Researcher: How can a small helical binder cover a site where greasy side chains lie among charged ones and exposed backbone? The target is a bacterial response regulator transcription factor.

Target sequence: MRILIVEDEYRLGDHVAKGLREEGFAADLASTCGRARDLVIENPYDLVLLDLMLPDGDGLALLREWRREGRSTPVLALTARDLLADKIAGLDAGADDYLTKPFAFEELLARIRALLRRRPAEPVSLLAIADLALDRTARRVHRGGREIELTPKEFALLEHFLLHPGATLTRSEIAEHVWDERYEARSNVIDVMVARLRRKLEADGAPRLLHSVPGMGYVLRASGRRARNTDSHGASGPGERSP

Starting minibinder: SRKDDEFRRRALGKMAQLQTPRVQRALERGEFSFREFFFIFQVLQFFMRVARRSRRFREEFYRFLQDWLRRARNDDLRDAIRDTLREYRREFLQ

Structure prediction before any mutation:
């Protein structure tokens, strides 16, 4: 999940980004309306945190512009005032929820997660492979009949693999999507996290789904017990080896 | 106005929360968590907004900033307080 943070106060913006990244989100920062416009054109965002007071314009005007363009991305408006009139103006401009500064990080996170649950479902809200299922809305994971408790980063990691079933994801790609710009400082963290996730997925002897690809990265695919040993053979049918 | 008085009372309430012995010890030891910094930076911005509307709070806030700058041990917090004092002086003392 990728979040755009539109906030001109750099200490707040940086802390929000760091906190969200620790919770398993990818996060980009924009300190101006202009930069925010550029980023939403360049990237699909799952949610926008929008400060209504920006140095180069009114955050409400930016929000109205995006709604007129047909953008339905959930928007959590951030404001320094808690007056009813300010809340009404934000909601009338098309904000999906509203949060008054100062706020606790846990309150921010709770509202972000509530908005992500209330979105019109992306075409696929349930991601699955074999007997593994991840509910993106409820943020729950099951392996067969057993619920698996994941940390926020473990959940984000599994979600990313499930969006790319059968694709080999490099450590750099995983880091950029799940952890952001600190790939080189975090390469061993990725391997440790993948190992932790795999142990949780394989509990009670469940077949392995998360495989290491030496020199390349990792792949999520159906059990290797019946997997083909080569892709050069055109005779093997995709997916015929369900567990 | 009544709305300005309400904002002032809320700001004084938050200022009192920051004056508890637990927070004061954390201030002097430089032992603020990420979440505490996250909250404090927002509170400073909120206090500036209230100070623009309330002269009574403005004076309280100036004393608060000077006291915290004197006692804070964390460099990021000290920098935030210095920046806030610079803005305060530019807006209210010129």
């Amino acid at each position: 999940m990728r979040i755009l943070i539109v906030e001109d106060e750099y200490r707040l913006g940086d802390h929000v980004a760091k906190g969200l990244r620790e919770e398993g989100f990818a996060a980009d920062l924009a300190s101006t309306c202009g930069r925010a416009r550029d980023l939403v054109i360049e990237n699909p965002y799952d949610l926008v945190l929008l400060d209504l007071m920006l140095p180069d314009g009114d955050g409400l005007a930016l929000l109205r512009e995006w709604r007129r363009e047909g953008r339905s991305t959930p928007v959590l408006a951030l404001t320094a005032r808690d007056l009813l009139a300010d809340k009404i103006a934000g909601l009338d401009a098309g904000a999906d929820d509203y949060l008054t500064k100062p706020f606790a990080f846990e309150e921010l996170l709770a509202r972000i997660r509530a908005l992500l649950r209330r979105r019109p479902a992306e075409p696929v809200s349930l991601l699955a492979i074999a007997d593994l299922a991840l509910d993106r809305t409820a943020r729950r994971v099951h392996r067969g009949g057993r619920e698996i408790e994941l940390t926020p980063k473990e959940f984000a990691l599994l979600e990313h693999f499930l969006l790319h079933p059968g694709a080999t994801l490099t450590r750099s790609e995983i880091a950029e999507h799940v952890w952001d710009e600190r790939y080189e400082a975090r390469s061993n963290v990725i391997d440790v996290m993948v190992a932790r996730l795999r142990r949780k997925l394989e509990a009670d002897g469940a077949p392995r789904l998360l495989h290491s690809v030496p020199g390349m990265g990792y792949v999520l695919r159906a059990s290797g017990r019946r997997a083909r040993n080569t892709d050069s053979h055109g005779a093997s049918g995709p997916g015929e080896r369900s567990p | 106005s009544r709305k300005d008085d309400e904002f002032r009372r809320r700001a004084l309430g938050k200022m009192a929360q920051l004056q508890t012995p637990r927070v004061q010890r954390a201030l002097e030891r430089g032992e603020f968590s990420f979440r505490e910094f996250f909250f404090i930076f927002q509170v400073l911005q909120f206090f500036m907004r209230v100070a623009r509307r309330s002269r009574r709070f403005r004076e309280e806030f100036y004393r608060f900033l000077q006291d915290w700058l004197r006692r804070a041990r964390n460099d990021d917090l000290r920098d935030a307080i210095r920046d806030t004092l610079r803005e305060y002086r530019r807006e209210f003392l010129q």

Modeller: It has to bury nonpolar surface without stranding polar groups. The starting binder lays helix 3 across the site, flanked by helices 1 and 5. All structures here are computed, and every binding outcome is a prediction from the modelled interface, not a measurement. Each trial edits the best design so far, called the reference, and is compared with it.

Researcher: What do K3L and F37Y do?

Modeller: Predicted binding is essentially unchanged, so neither is kept. Binder Lys3 only grazes target Leu83, and Leu3 has no lasting contact. Binder residue 37 brushes target His15 with either ring, so little changes at the interface.

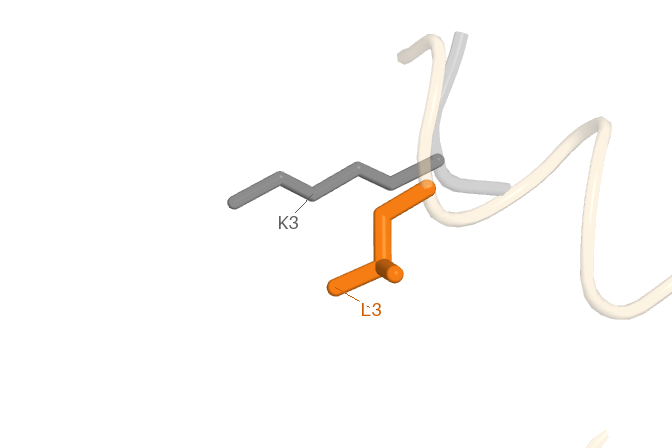
K3L, with the old side chain gray and the new orange; target residues, blue in other close-ups, are too distant to appear. These views use one predicted model apiece and draw its polar contacts as dashes; a bond that most other predictions lack is treated as absent in the text.

Researcher: And K14Y with F34Y?

Modeller: Predicted binding is improved, and both enter the reference. Binder Tyr14 rests on target Pro102, as the lysine does. Binder Phe34 lies against target His15 and Gly19, whereas Tyr34 meets Lys18, Gly19 and Glu22, hydrogen bonding to the glutamate. That bond may help, but the two edits' effects cannot be separated.

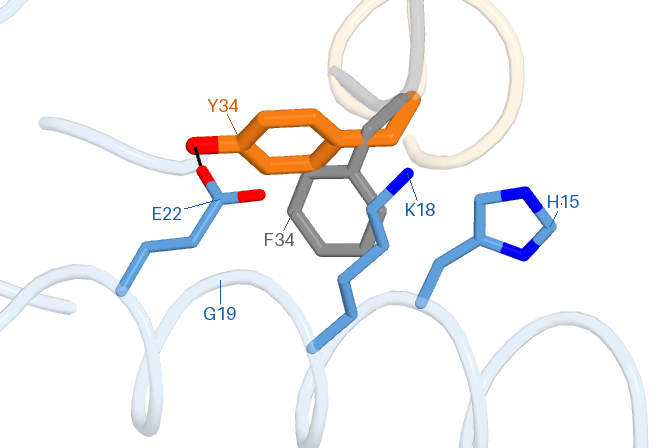
F34Y beside target His15, Lys18, Gly19 and Glu22.

Researcher: How does F41Q fare, in helix 3?

Modeller: It reduces predicted binding and is dropped. Binder Phe41 covers target Arg11 and His15, while glutamine retains only Arg11. A new hydrogen bond from binder Gln45 to target Glu9 apparently cannot replace the ring's packing.

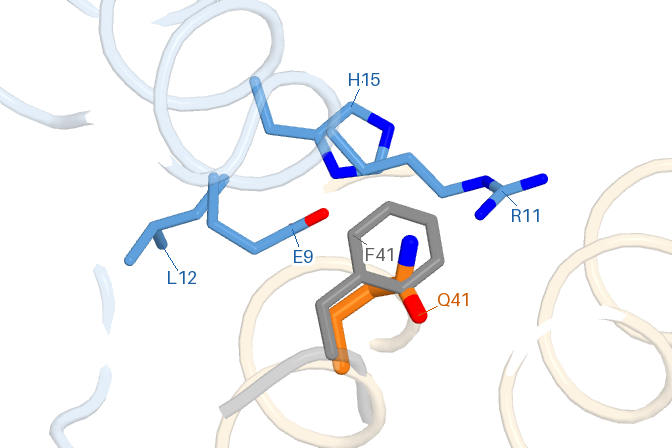
F41Q with target Glu9, Arg11, Leu12 and His15.

Researcher: What about Q45L, one turn along?

Modeller: Predicted binding stays about the same, and the reference stands. Leucine keeps the glutamine's contact with target Glu9 and adds Leu12, but binder Tyr34 loses target Gly19 and Glu22, including its hydrogen bond. The gains and losses may cancel.

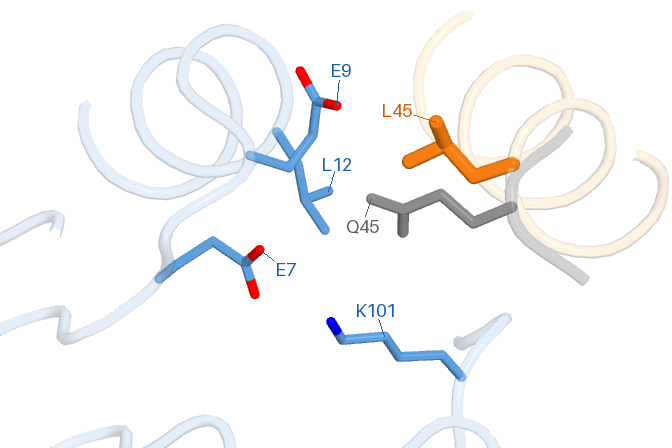
Q45L with target Glu7, Glu9, Leu12 and Lys101.

Researcher: What happens with R35L?

Modeller: Predicted binding is greatly reduced, so arginine stays. Binder Arg35 forms salt bridges with target Glu23 and Glu106 while leaning on Phe105. The leucine variant has no reliably modelled pose, but losing a positive charge beside those acids is a plausible cause.

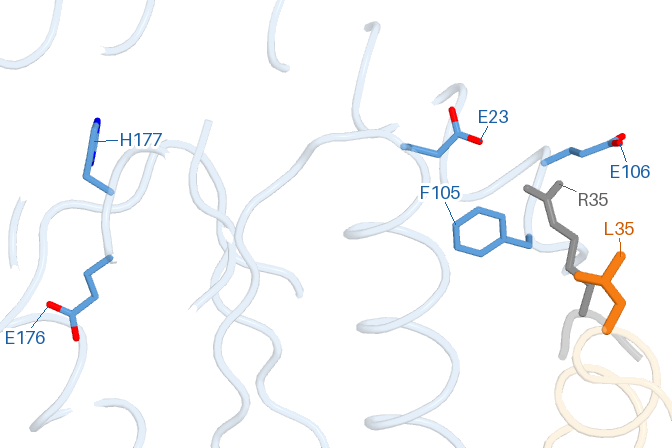
R35L with target residues including Glu23, Phe105 and Glu106.

Researcher: And Q42W?

Modeller: This sharply reduces predicted binding and is discarded. Binder Gln42 fits against target Leu12, Pro102 and Phe103, hydrogen bonding to the Phe103 backbone. The variant cannot be placed with confidence; tryptophan is probably too bulky to fit and reproduce that bond.

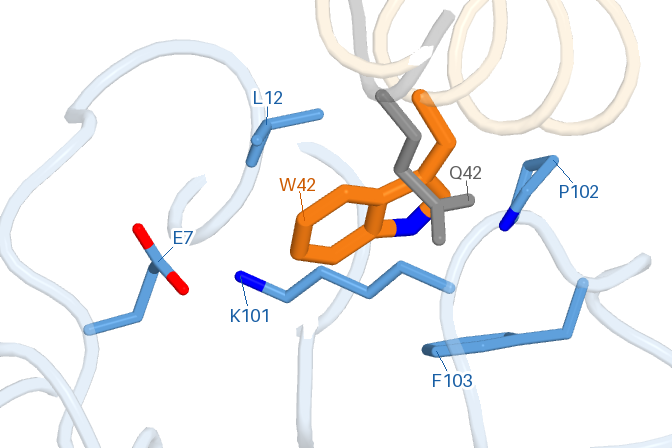
Q42W with target residues including Leu12, Pro102 and Phe103.

Researcher: What does Y34S do?

Modeller: It improves predicted binding, and Ser34 is carried forward. The tyrosine's contacts with target Gly19 and Glu22 go, but serine keeps Lys18 and hydrogen bonds to His15. Binder Phe41 also reaches target Leu12. A small polar residue may let the helix settle more snugly.

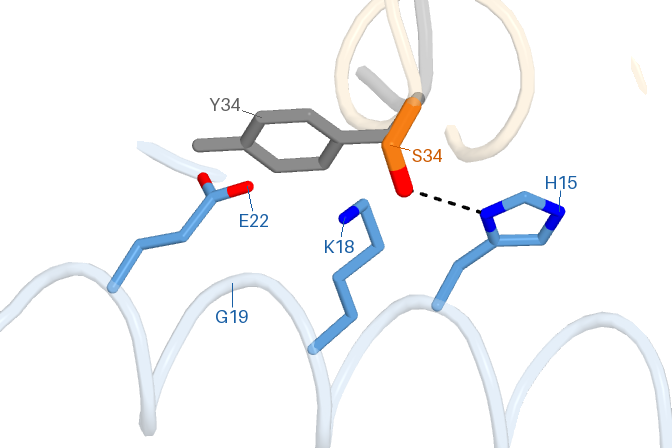
Y34S beside target His15, Lys18, Gly19 and Glu22.

Researcher: How about R35K with A80Y?

Modeller: The pair leaves predicted binding roughly level, and neither is adopted. In this reference, binder Arg35 pairs with target Glu22, Glu23 and Glu106; lysine bridges only to Glu23, still touching Phe105. On binder helix 5, Tyr80 adds target Glu9 to the alanine's contact with Arg11. Keeping the positive charge seems tolerable, though one edit could mask the other.

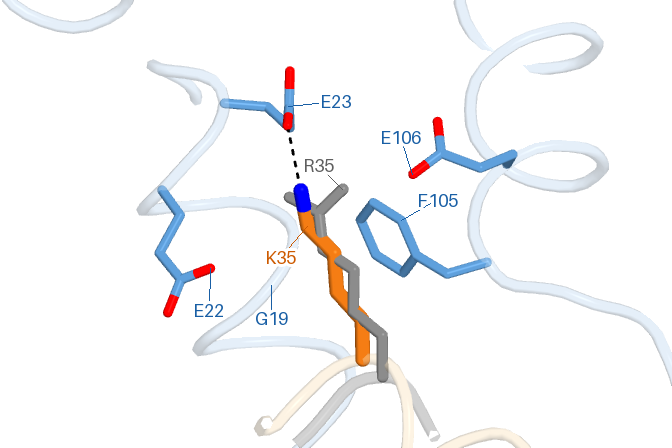
R35K with target Gly19, Glu22, Glu23, Phe105 and Glu106.

Researcher: What comes of F38Y?

Modeller: Predicted binding is improved, making this the reference. Binder Phe38 sits against target Val16, Phe103, Ala104 and Phe105, while Tyr38 contacts Leu12, Val16 and Phe103. Either ring suits this nonpolar patch. No hydrogen bond appears for the hydroxyl, and binder Arg35 loses its bridge to target Glu106, so the contacts do not readily explain the gain.

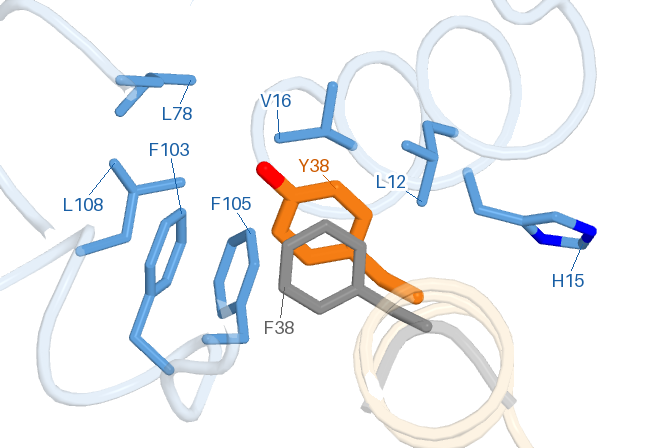
F38Y with target residues including Leu12, Val16, Phe103 and Phe105.

Researcher: And R35I?

Modeller: Predicted binding is much reduced, and the edit is dropped. Isoleucine still touches target Phe105 but gives up the arginine's salt bridges to Glu22 and Glu23. Nonpolar contact alone appears insufficient here.

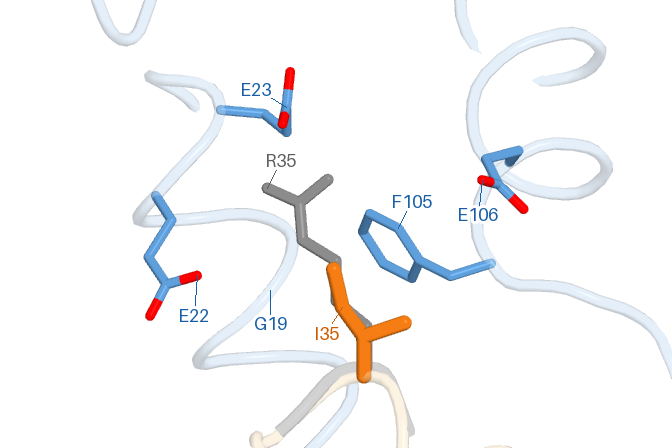
R35I with target Gly19, Glu22, Glu23, Phe105 and Glu106.

Researcher: What about F37L with A80F?

Modeller: Together they improve predicted binding, and both are kept. Binder Leu37 lies on target His15, like the phenylalanine it replaces. Binder Phe80 spans target Glu9 and Arg11, where alanine reaches only Arg11. Hydrogen bonds also form between binder Asp76 and target His15, and between the binder's Asp79 backbone and target Arg11. Closer engagement of helix 5 may account for this, though neither edit is tested alone.

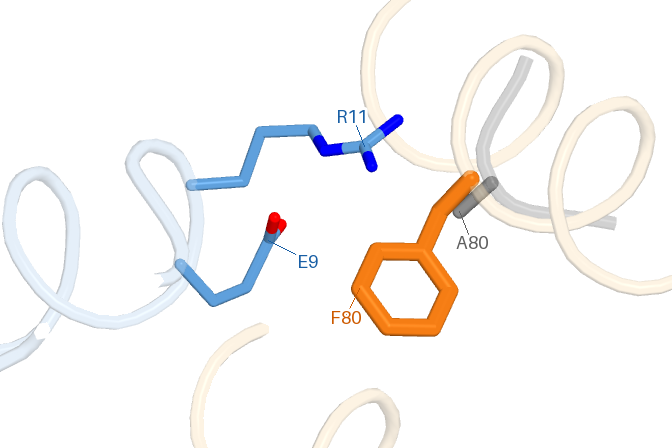
A80F beside target Glu9 and Arg11.

Researcher: How do Y38N and F80I fare?

Modeller: Predicted binding is greatly reduced, so the reference holds. Binder Asn38 leaves target Leu12, Val16 and Phe103, instead touching His15 and hydrogen bonding to the Arg11 backbone. Binder Ile80 keeps target Arg11 but loses Glu9, and binder Ser34 loses its bond to target His15. Uncovering the nonpolar patch is a likely cost, but either edit could contribute.

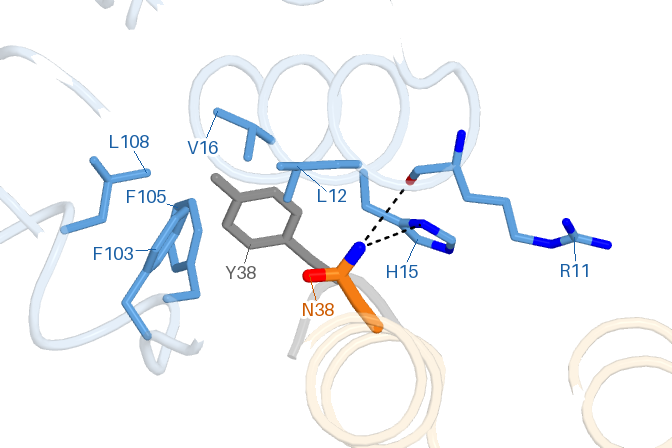
Y38N with target residues including Arg11, Leu12, His15, Val16 and Phe103.

Researcher: What does R35D do?

Modeller: It strongly reduces predicted binding and is not retained. The salt bridges to target Glu22 and Glu23 vanish, and the aspartate sits near target Glu106, where repulsion is expected. Binder Ser34 and Leu37 also lose their packing against target His15.

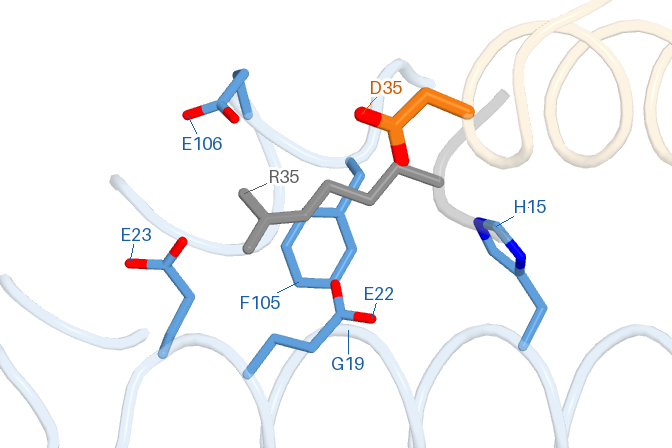
R35D with target residues including His15, Glu22, Glu23 and Glu106.

Researcher: And Y38H?

Modeller: Predicted binding is reduced by a wide margin, so tyrosine remains. Histidine touches the same target residues, Leu12, Val16 and Phe103, so the contacts alone do not explain it. A smaller, more polar ring may fill the patch less well and cost more to bury.

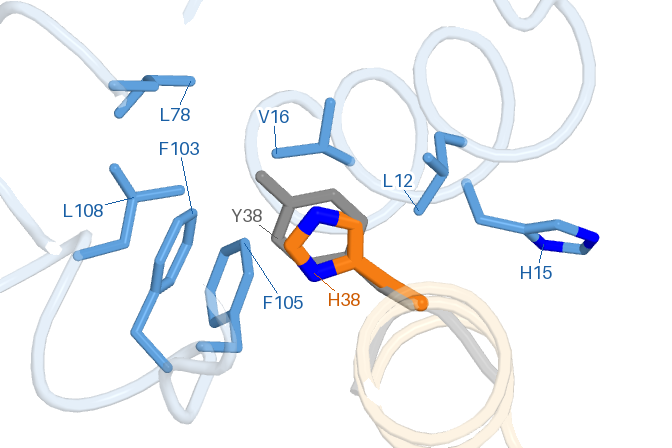
Y38H with target residues including Leu12, Val16 and Phe103.

Researcher: What happens with S34E and Y38I?

Modeller: They reduce predicted binding, and neither is kept. Binder Glu34 preserves a hydrogen bond to target His15 but brings negative charge near Glu22. Binder Ile38 keeps target Leu12 and Val16, trading Phe103 for His15 and Phe105. Repulsion, loss of the ring, or both could be responsible.

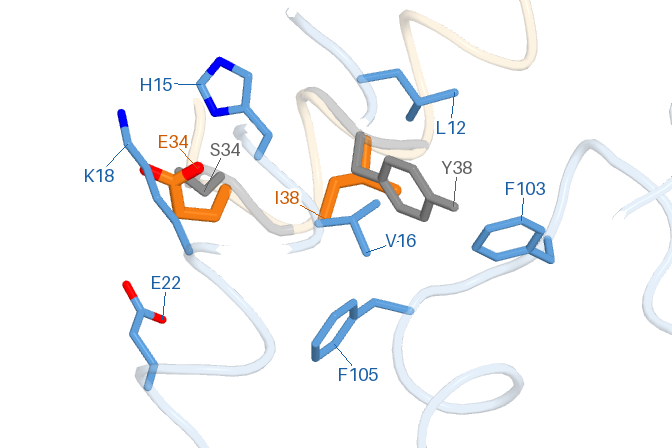
Y38I and S34E with target residues including Leu12, His15, Val16, Glu22 and Phe103.

Researcher: How about R49F with D83G?

Modeller: Predicted binding is reduced, leaving the reference in place. Binder Arg49 touches target Ala80, whereas Phe49 touches target Arg81. Replacing binder Asp83 with glycine removes a salt bridge to target Arg11, and binder Arg10 loses its bridge to target Asp82. Those lost pairs may matter, and glycine may loosen helix 5, but the trial isolates neither edit.

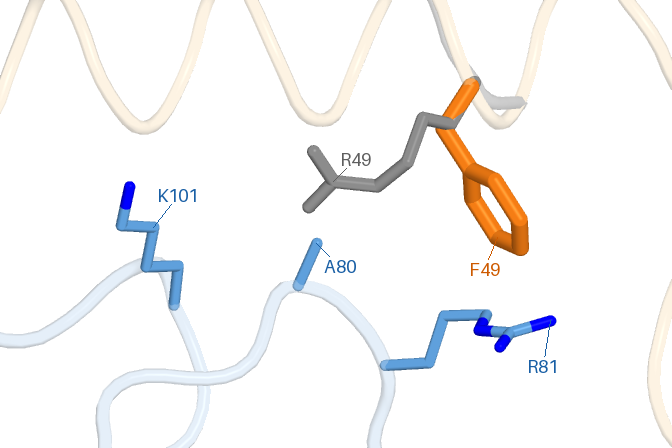
R49F beside target Ala80, Arg81 and Lys101.

Researcher: Which design is best overall?

Modeller: The one carrying K14Y, F34S, F37L, F38Y and A80F relative to the start. Its predicted binding is greatly improved, and its interface is modelled with confidence.

Final sequence: SRKDDEFRRRALGYMAQLQTPRVQRALERGEFSSRELYFIFQVLQFFMRVARRSRRFREEFYRFLQDWLRRARNDDLRDFIRDTLREYRREFLQ

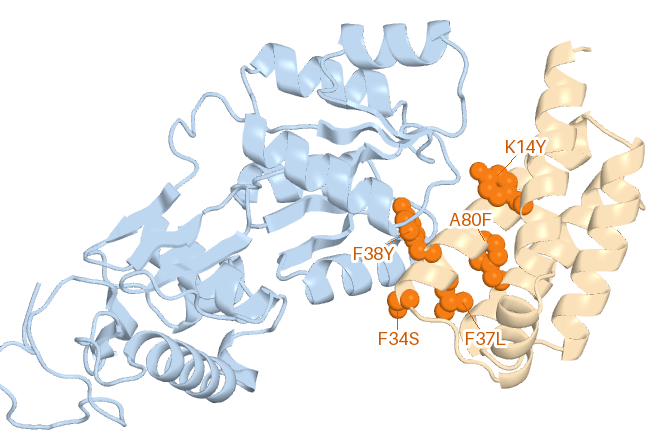
The final complex, with the target pale blue, the binder pale orange and side chains that differ from the start as orange spheres.

Researcher: What does this target want from a binder?

Modeller: Along binder helix 3, the predictions favor a positive charge at 35, with arginine facing target Glu22 and Glu23, and a large aromatic at 38, preferably tyrosine, against target Leu12, Val16 and Phe103. They also favor binder Phe41 over target Arg11 and His15, binder Gln42 bonded to the target Phe103 backbone, and a small polar serine at binder 34 beside target His15.

Support is less direct for binder Tyr14 on target Pro102, binder Leu37 on target His15, and binder Phe80 and Asp83 around target Arg11, because it comes from paired edits.

On the binder, the predictions argue against aliphatic or acidic residues at 35, smaller polar residues at 38, glutamine in place of the ring at 41, and tryptophan's bulk at 42.